The binder covers a patch of bacterial elongation factor Ts where a strand runs into a histidine-bearing loop, beside a helix with a small nonpolar face and several nearby lysines and arginines.

Target sequence: MTEIKSEDVKKLRAETGVGIMDCKRALMKANGDMEKAKKILREEGRELLAHKGREANEGRIEAYVHHSGRVGVLVEVASNTDFTANSAEFREFVRDVAMHIAAAKPRYVSPEDVPEADLEAEREIYRKQAEKEGKPAQVVEKIVEGRIKKFYTEACLLKQPFVKDPSRTVEDLLADLRQKTGENISVKRFARFEIGEGE

The starting design, an 88-residue helical minibinder: SDRELYRELREKLERIRRKVDNGEAVGYEDFEEDFEEIREFFNENPDIANGRELRKEHRILSVMADFDEDALKAALERFESKLEELME

Computed backbone of the complex, before any changes:
């Protein structure tokens, strides 16, 4: 096993600007080969860092109309680059999310998107229910907050169990895609129509 | 009664299950009549107990049939399990 010399770690850091621990890890993966280590850092660490915080002005819109013709969805997913937006993995994610929205009927993308008025209306409903059940006043607010968390898992796309694999949330799928691509990927918005719904 | 309505719904799911187990169906088109029958069942019984949850399972199953066979099978088992729970 090749021992990693501190001189090589310092040289790699000087040439790449990457932190010492990442450089050491890259050299270990490369068995001390400097050029392989640089390639590893570019693919794993530098690519991730280069995309963090950047504006996500690319992306993909996907449409799904259920075979019955009774449900239709449009969803927009943002990425940093058109290269990622056109990749097979990105297209599959966006398609899966569109079909998930058709099935799971979320109202919002994330908890942060829930209007304060709507959230307060939910709290008041849950508060009255807890009081009607005879719960002591000192525990009512804890019960209400617990029910609000459940509301998020039902109403917010990112908090919903993924319908194809309920052991994971949609947010988990998004996180995996972000990790794989190193890009600031987000679900921007969606629209869902269903025959017989007026609003 | 609610138990009788759950039994009727279970019979409709059993037809879908038989098609899946026999390997005679691969996608939504093979179940179109079955899904319509369940939709009509809910329309005729708007006040069925636990109807919101059961309609959700129907919706998920119907969309998963459009996805792929593994998704369809998982959704069917989920719906079957929910109905069995309610009938206990």
């Amino acid at each position: 096993m090749t021992e990693i010399k501190s001189e090589d770690v310092k040289k790699l850091r000087a040439e790449t600007g990457v932190g010492i621990m990442d450089c050491k890890r890259a050299l270990m993966k490369a068995n001390g080969d400097m050029e392989k280590a640089k390639k590893i850092l570019r693919e794993e660490g530098r690519e991730l860092l280069a995309h963090k915080g950047r504006e996500a002005n690319e992306g993909r819109i996907e449409a799904y109309v259920h075979h019955s013709g009774r449900v239709g969805v449009l969803v927009e997913v943002a990425s940093n680059t058109d290269f990622t937006a056109n990749s097979a993995e990105f297209r599959e994610f966006v398609r899966d999310v569109a079909m998930h929205i058709a099935a799971a009927k979320p109202r919002y993308v994330s908890p942060e998107d829930v209007p304060e008025a709507d959230l307060e209306a939910e709290r008041e409903i849950y508060r009255k229910q807890a009081e009607k059940e005879g719960k002591p006043a000192q525990v009512v607010e804890k019960i209400v907050e617990g029910r609000i968390k459940k509301f998020y898992t039902e109403a917010c796309l990112l908090k919903q169990p993924f319908v194809k694999d309920p052991s994971r949330t949609v947010e988990d799928l998004l996180a995996d895609l972000r990790q794989k691509t190193g890009e600031n990927i987000s679900v921007k918005r969606f629209a869902r129509f269903e025959i017989g719904e007026g609003e | 009664s609610d138990r009788e309505l759950y039994r009727e719904l279970r019979e409709k799911l059993e037809r879908i299950r038989r098609k899946v187990d026999n390997g005679e169906a691969v996608g939504y088109e093979d179940f179109e009549e079955d899904f319509e029958e369940i939709r009509e069942f809910f329309n005729e019984n708007p006040d069925i107990a636990n109807g919101r949850e059961l309609r959700k399972e129907h919706r998920i199953l119907s969309v998963m049939a459009d996805f792929d066979e593994d998704a369809l099978k998982a959704a069917l088992e989920r719906f079957e399990s929910k109905l069995e729970e309610l009938m206990e």

All structures here are computer models, and every effect on binding is predicted from them rather than measured. Mutations always refer to the binder, and each mutant is built on, and compared with, the best design so far.

## Mutant 1

Y28→H/D66→N is predicted to bind more weakly. Binder Y28 lies along the target's H66, H67 and S68, whereas the smaller histidine reaches only H67. Asparagine keeps D66's hydrogen bond to target Y64 but loses the one to the H67 backbone, along with the packing on H66. Both mutations probably loosen the hold on this loop.

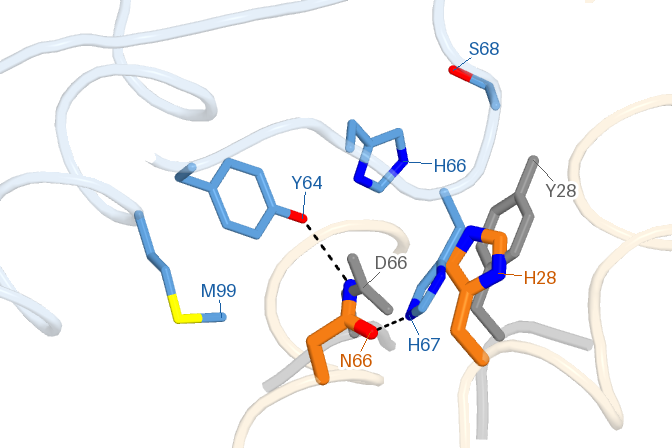
D66→N and Y28→H near target Y64, H66, H67 and S68, with old side chains in gray, new ones in orange and target residues in blue. Dashes in these pictures mark polar contacts in a single prediction; a bond that most other predictions lack is treated as absent in the text.

## Mutant 2

With Y28→W/E29→F/I60→T/D66→G, the modelled interaction gets weaker. Tryptophan covers the same loop residues as tyrosine, and residue 60 shifts from target A103 to V163. Phenylalanine cannot make E29's hydrogen bond to target H67, however, and glycine gives up D66's bonds to Y64 and H67. Those polar losses are plausible causes.

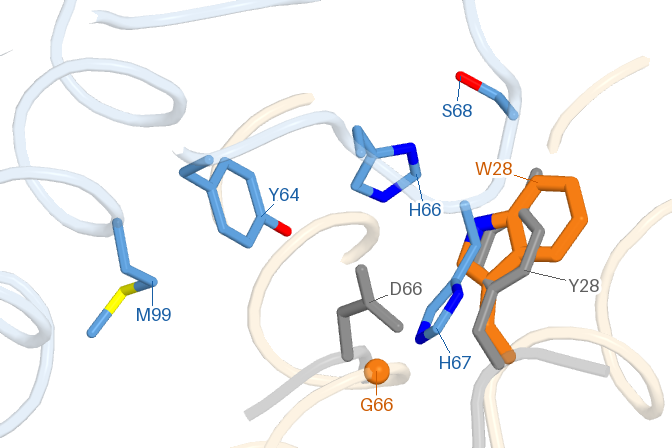
Y28→W and D66→G beside target Y64, H66, H67 and S68.

## Mutant 3

I60→L/V63→P is predicted to bind much more weakly, and no reliable bound arrangement emerges. Both positions are in binder helix 3, where I60 rests on target A103 and V63 nestles among Y64, H66, M99, A102 and A103. Proline lacks the backbone NH that a helix needs, so it may distort this central segment.

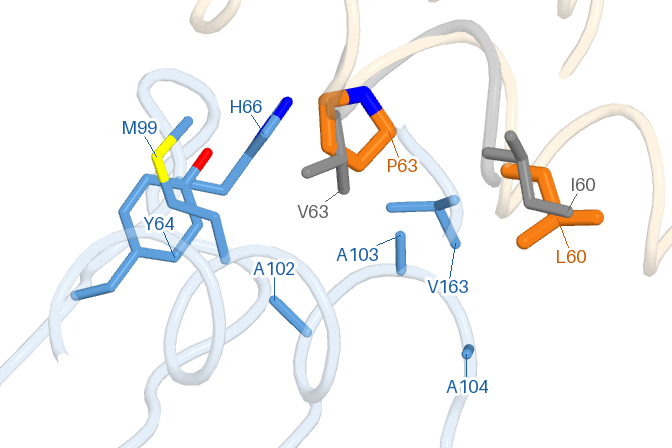
V63→P and I60→L with target Y64, M99, A102, A103 and V163.

## Mutant 4

D68→R/A71→V weakens the modelled interaction. Binder D68, in the loop after helix 3, forms a salt bridge with target K164, and arginine replaces that attraction with neighboring positive charges. Valine also makes less contact with K164 than A71 does. The charge reversal is the more obvious suspect.

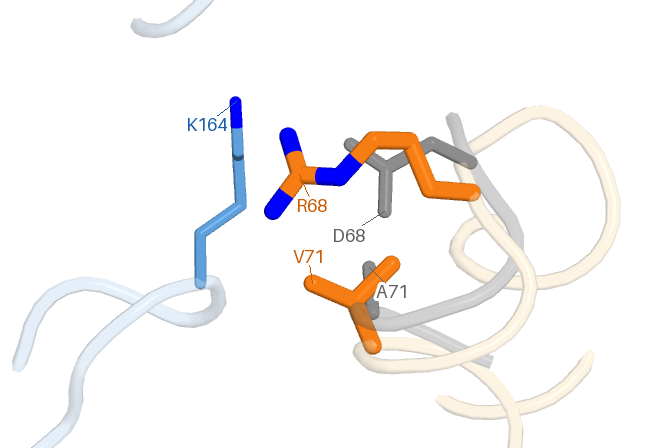
D68→R and A71→V next to target K164.

## Mutant 5

For Y28→W/S62→P/F67→A/R78→Q, the prediction is weaker binding. Tryptophan adds a hydrogen bond to target H66, proline keeps the backbone bond to that residue, and position 78 still only grazes P166. Binder F67 spans target D96, M99 and K164, while alanine reaches just M99. The lost ring, or strain from proline in helix 3, could outweigh the new bond.

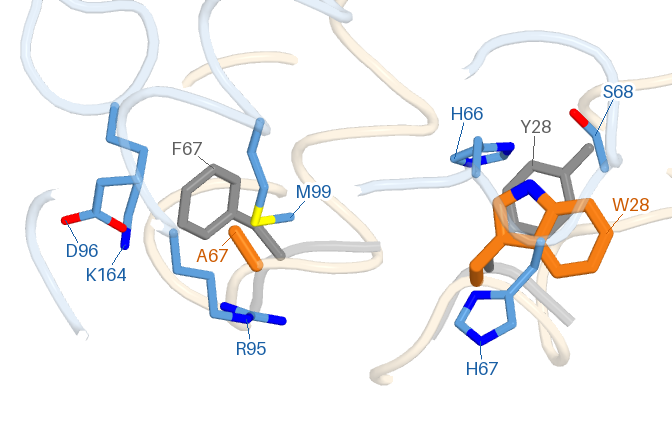
Y28→W and F67→A with target H66, H67, S68, D96, M99 and K164.

## Mutant 6

The modelled interaction gets far weaker with Y28→T/R39→H/V63→L/D68→L. The binder finds no convincing placement, so only the old contacts offer clues. The mutations remove the ring on the target's histidine loop and the acid paired with K164, alter the residue against R70, and put a larger side chain in V63's niche. Any of these could contribute.

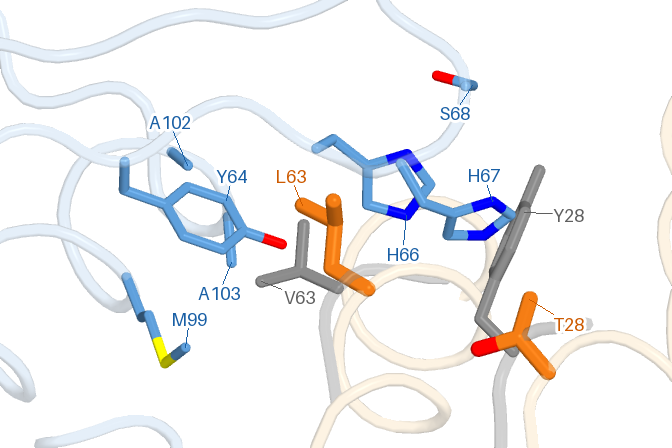
V63→L and Y28→T among target Y64, H66, H67, S68, M99 and A103.

## Mutant 7

R59→I/F67→I is predicted to bind much more weakly. Binder R59 donates a hydrogen bond to the backbone of target A103 and lies against K105, while isoleucine keeps only the A103 packing. Residue 67 loses target D96, and two unmutated aspartates suffer too: D66 loses its bond to the H67 backbone and D68 its bridge to K164. Arginine may therefore be useful despite the positive target residues K105 and R192 nearby.

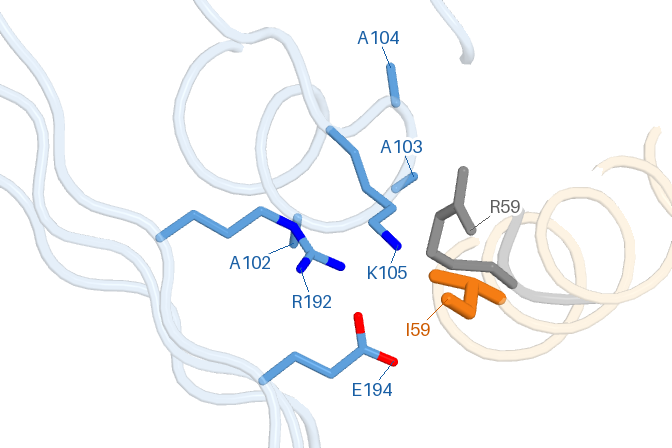
R59→I near target A103, K105 and R192.

## Mutant 8

R59→K/M64→Y also makes the modelled interaction far weaker, leaving the binder's position uncertain. Lysine preserves the charge but has less reach and fewer hydrogen-bond donors than arginine. Tyrosine puts a rigid ring where flexible M64 meets target V163. Either could disturb the seating of helix 3.

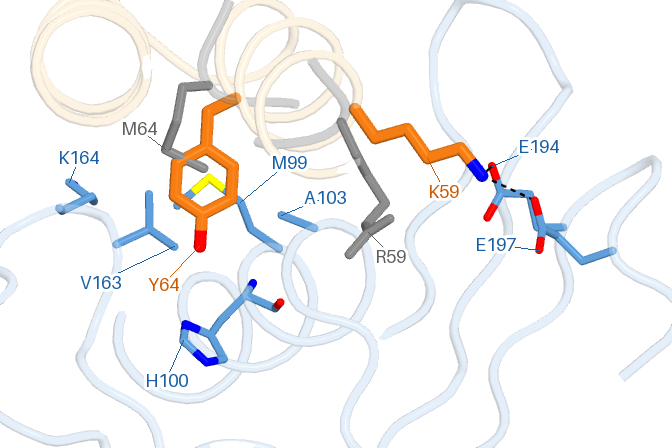
R59→K and M64→Y with target M99, A103 and V163.

## Mutant 9

Predicted binding is much weaker for R59→M/V63→D/F67→Y/D68→I, which yields no dependable complex. Aspartate brings a charge into V63's largely nonpolar niche, which is usually costly. The side chains that bond to target A103 and K164 go at the same time, so the effect of tyrosine cannot be read here.

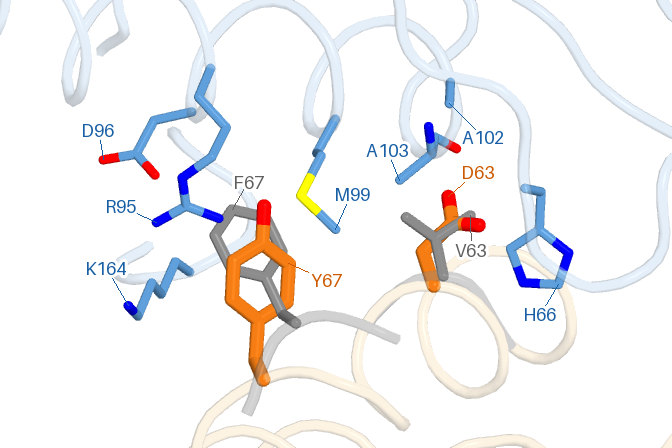
V63→D and F67→Y, laid onto the earlier design's pose, with target D96, M99, A102, A103 and K164.

## Mutant 10

R39→A/I60→L/F67→Y/R78→L is predicted to bind more weakly. Tyrosine keeps F67's packing and adds a hydrogen bond to target D96, while residue 60 moves from A103 to V163. Alanine ends the like-charge encounter with target R70 but also the packing against it, and residue 78 loses its faint contact with P166. These changes do not clearly explain the decline.

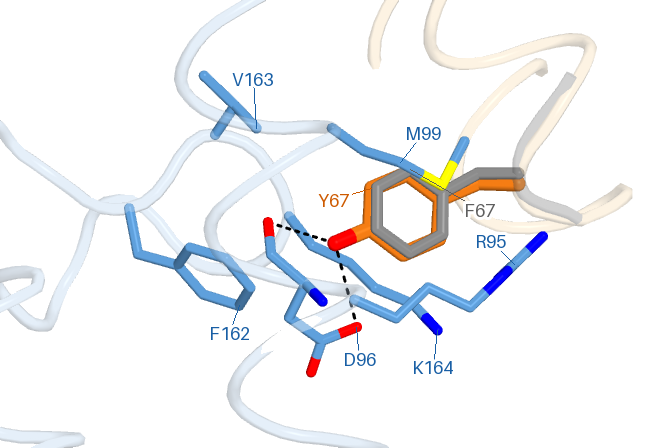
F67→Y beside target D96, M99 and K164.

## Mutant 11

With R39→E/S62→H/M64→I/D66→F, the modelled interaction gets far weaker and no trustworthy pose is found. Glutamate should in principle suit target R70. But phenylalanine cannot replace D66's hydrogen bonds, histidine adds bulk where S62 meets target H66, and branched isoleucine reshapes the contact with V163. Crowding at the target loop is one possible explanation.

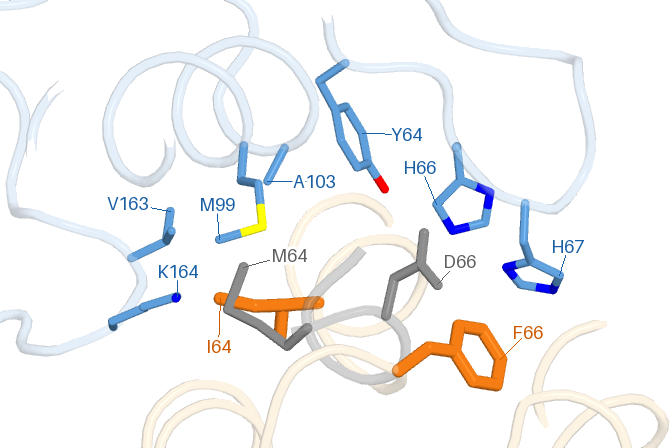
D66→F and M64→I with target Y64, H66, H67 and V163.

## Mutant 12

E40→K/I48→V/K56→L/A71→L is predicted to bind more tightly, and all four mutations are carried forward. Positions 40 and 48 stay clear of the target. L56 now brushes target A103 and A104, and L71 in helix 4 lies against K164, as alanine did.

Elsewhere, binder M64 gains target M99 and F67 gains Y64, while I60 leaves A103, V63 leaves H66 and F67 leaves D96. Extra nonpolar surface and a reseated helix 3 may help, but no single mutation can take the credit.

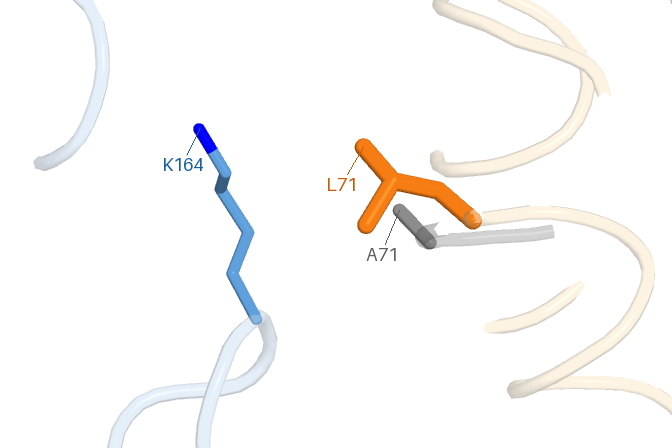
A71→L next to target K164.

## Mutant 13

E29→H/R39→V/L56→W/S62→K makes the modelled interaction much weaker, with no settled binding position. In the best design so far, S62 hydrogen-bonds to target H66, including through backbone, and E29 bonds to H67. A long lysine may not fit at 62, and tryptophan may crowd target A103 and A104. The R70 contact is altered too, so the cause stays open.

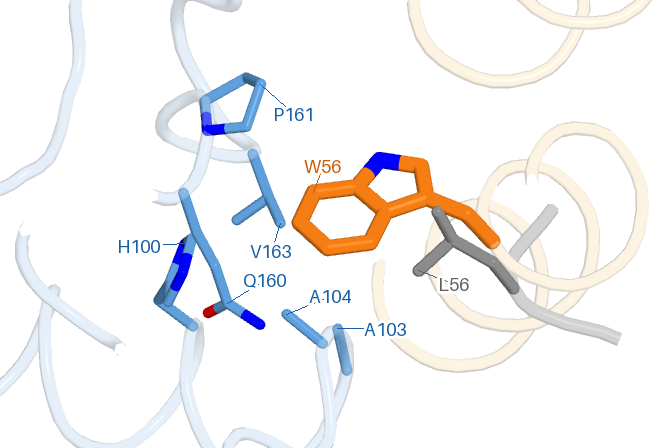
L56→W near target H100, A103, A104 and V163.

## Mutant 14

Tighter binding is predicted for F31→L/R52→K, which becomes the best design so far. Neither residue at 31 keeps contact with the target, and lysine at 52, in helix 3, makes the same salt bridge to target E154 as arginine. The contacts do not explain the gain.

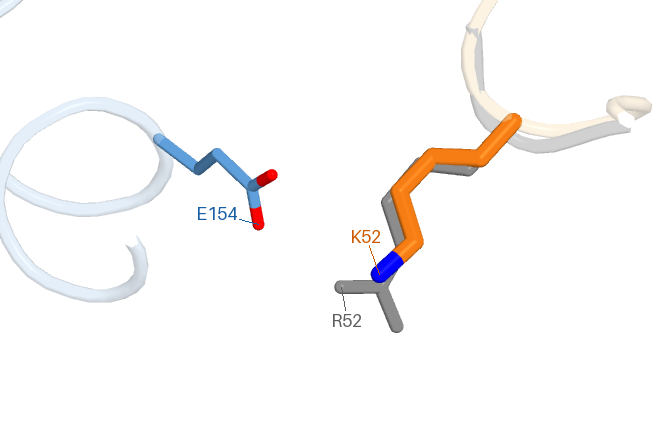
R52→K beside target E154.

## Mutant 15

E32→Q/V63→I is predicted to bind much more weakly. Binder E32, in helix 2, hydrogen-bonds to target H67, which glutamine only skims. Isoleucine picks up target H66 but loses M99, suggesting that even one extra carbon changes the fit in this niche. The two effects cannot be separated.

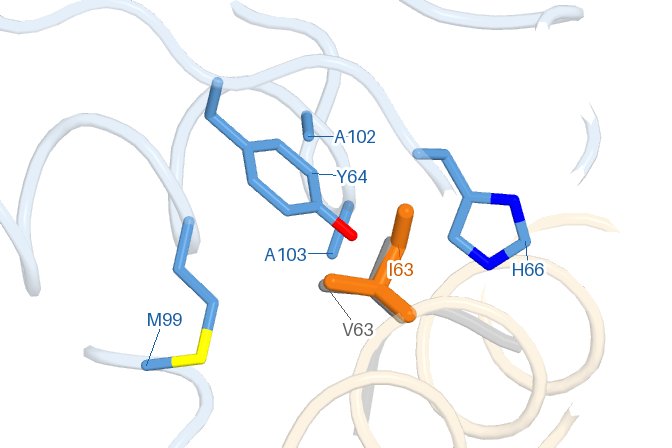
V63→I among target Y64, H66, M99, A102 and A103.

## Mutant 16

The modelled interaction gets weaker with D66→E/L86→A. Glutamate keeps aspartate's contacts with target Y64, H66 and H67, but neighboring binder S62 loses a hydrogen bond to H66. The longer acid may nudge the local geometry. Position 86 is away from the interface, though alanine there could affect the binder's own packing.

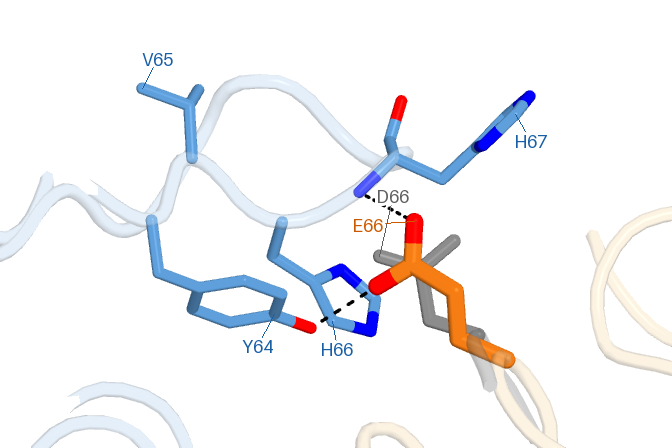
D66→E with target Y64, V65, H66 and H67.

## What the target wants

The best design overall is mutant 14, which carries F31→L/E40→K/I48→V/R52→K/K56→L/A71→L. It is predicted to bind much more tightly than the start, with a confidently modelled interface.

Final sequence: SDRELYRELREKLERIRRKVDNGEAVGYEDLEEDFEEIRKFFNENPDVANGKELRLEHRILSVMADFDEDLLKAALERFESKLEELME

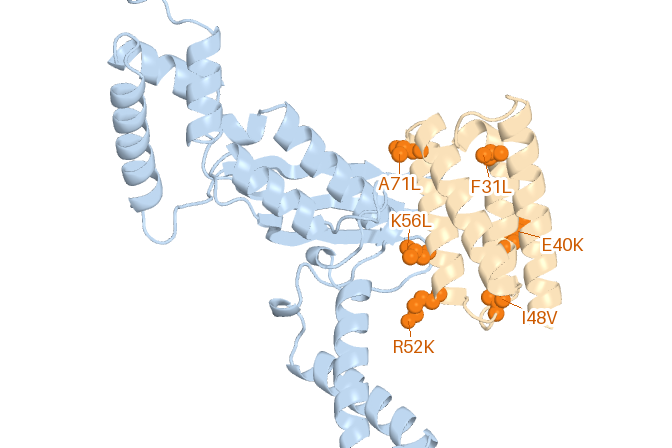
The final complex, with the target in pale blue, the binder in pale orange and side chains that differ from the start as orange spheres.

Every mutant combines mutations, so individual preferences are inferences. The predictions favor keeping the center of binder helix 3 intact: compact valine at 63 against target Y64, M99, A102 and A103, nonpolar I60, M64 and F67 around it, and arginine at 59 to reach the A103 backbone.

At the target's histidine loop, they favor a short acid at binder position 66, a small serine at 62, an aromatic ring at 28 and glutamates at 29 and 32. Toward the edges, the favored design pairs K52 with target E154 and has leucines at 56 and 71.

The predictions argue against proline in helix 3, extra bulk or charge at 62 and 63, a positive residue at 68 facing target K164, and giving up the hydrogen bonds of R59 or D66.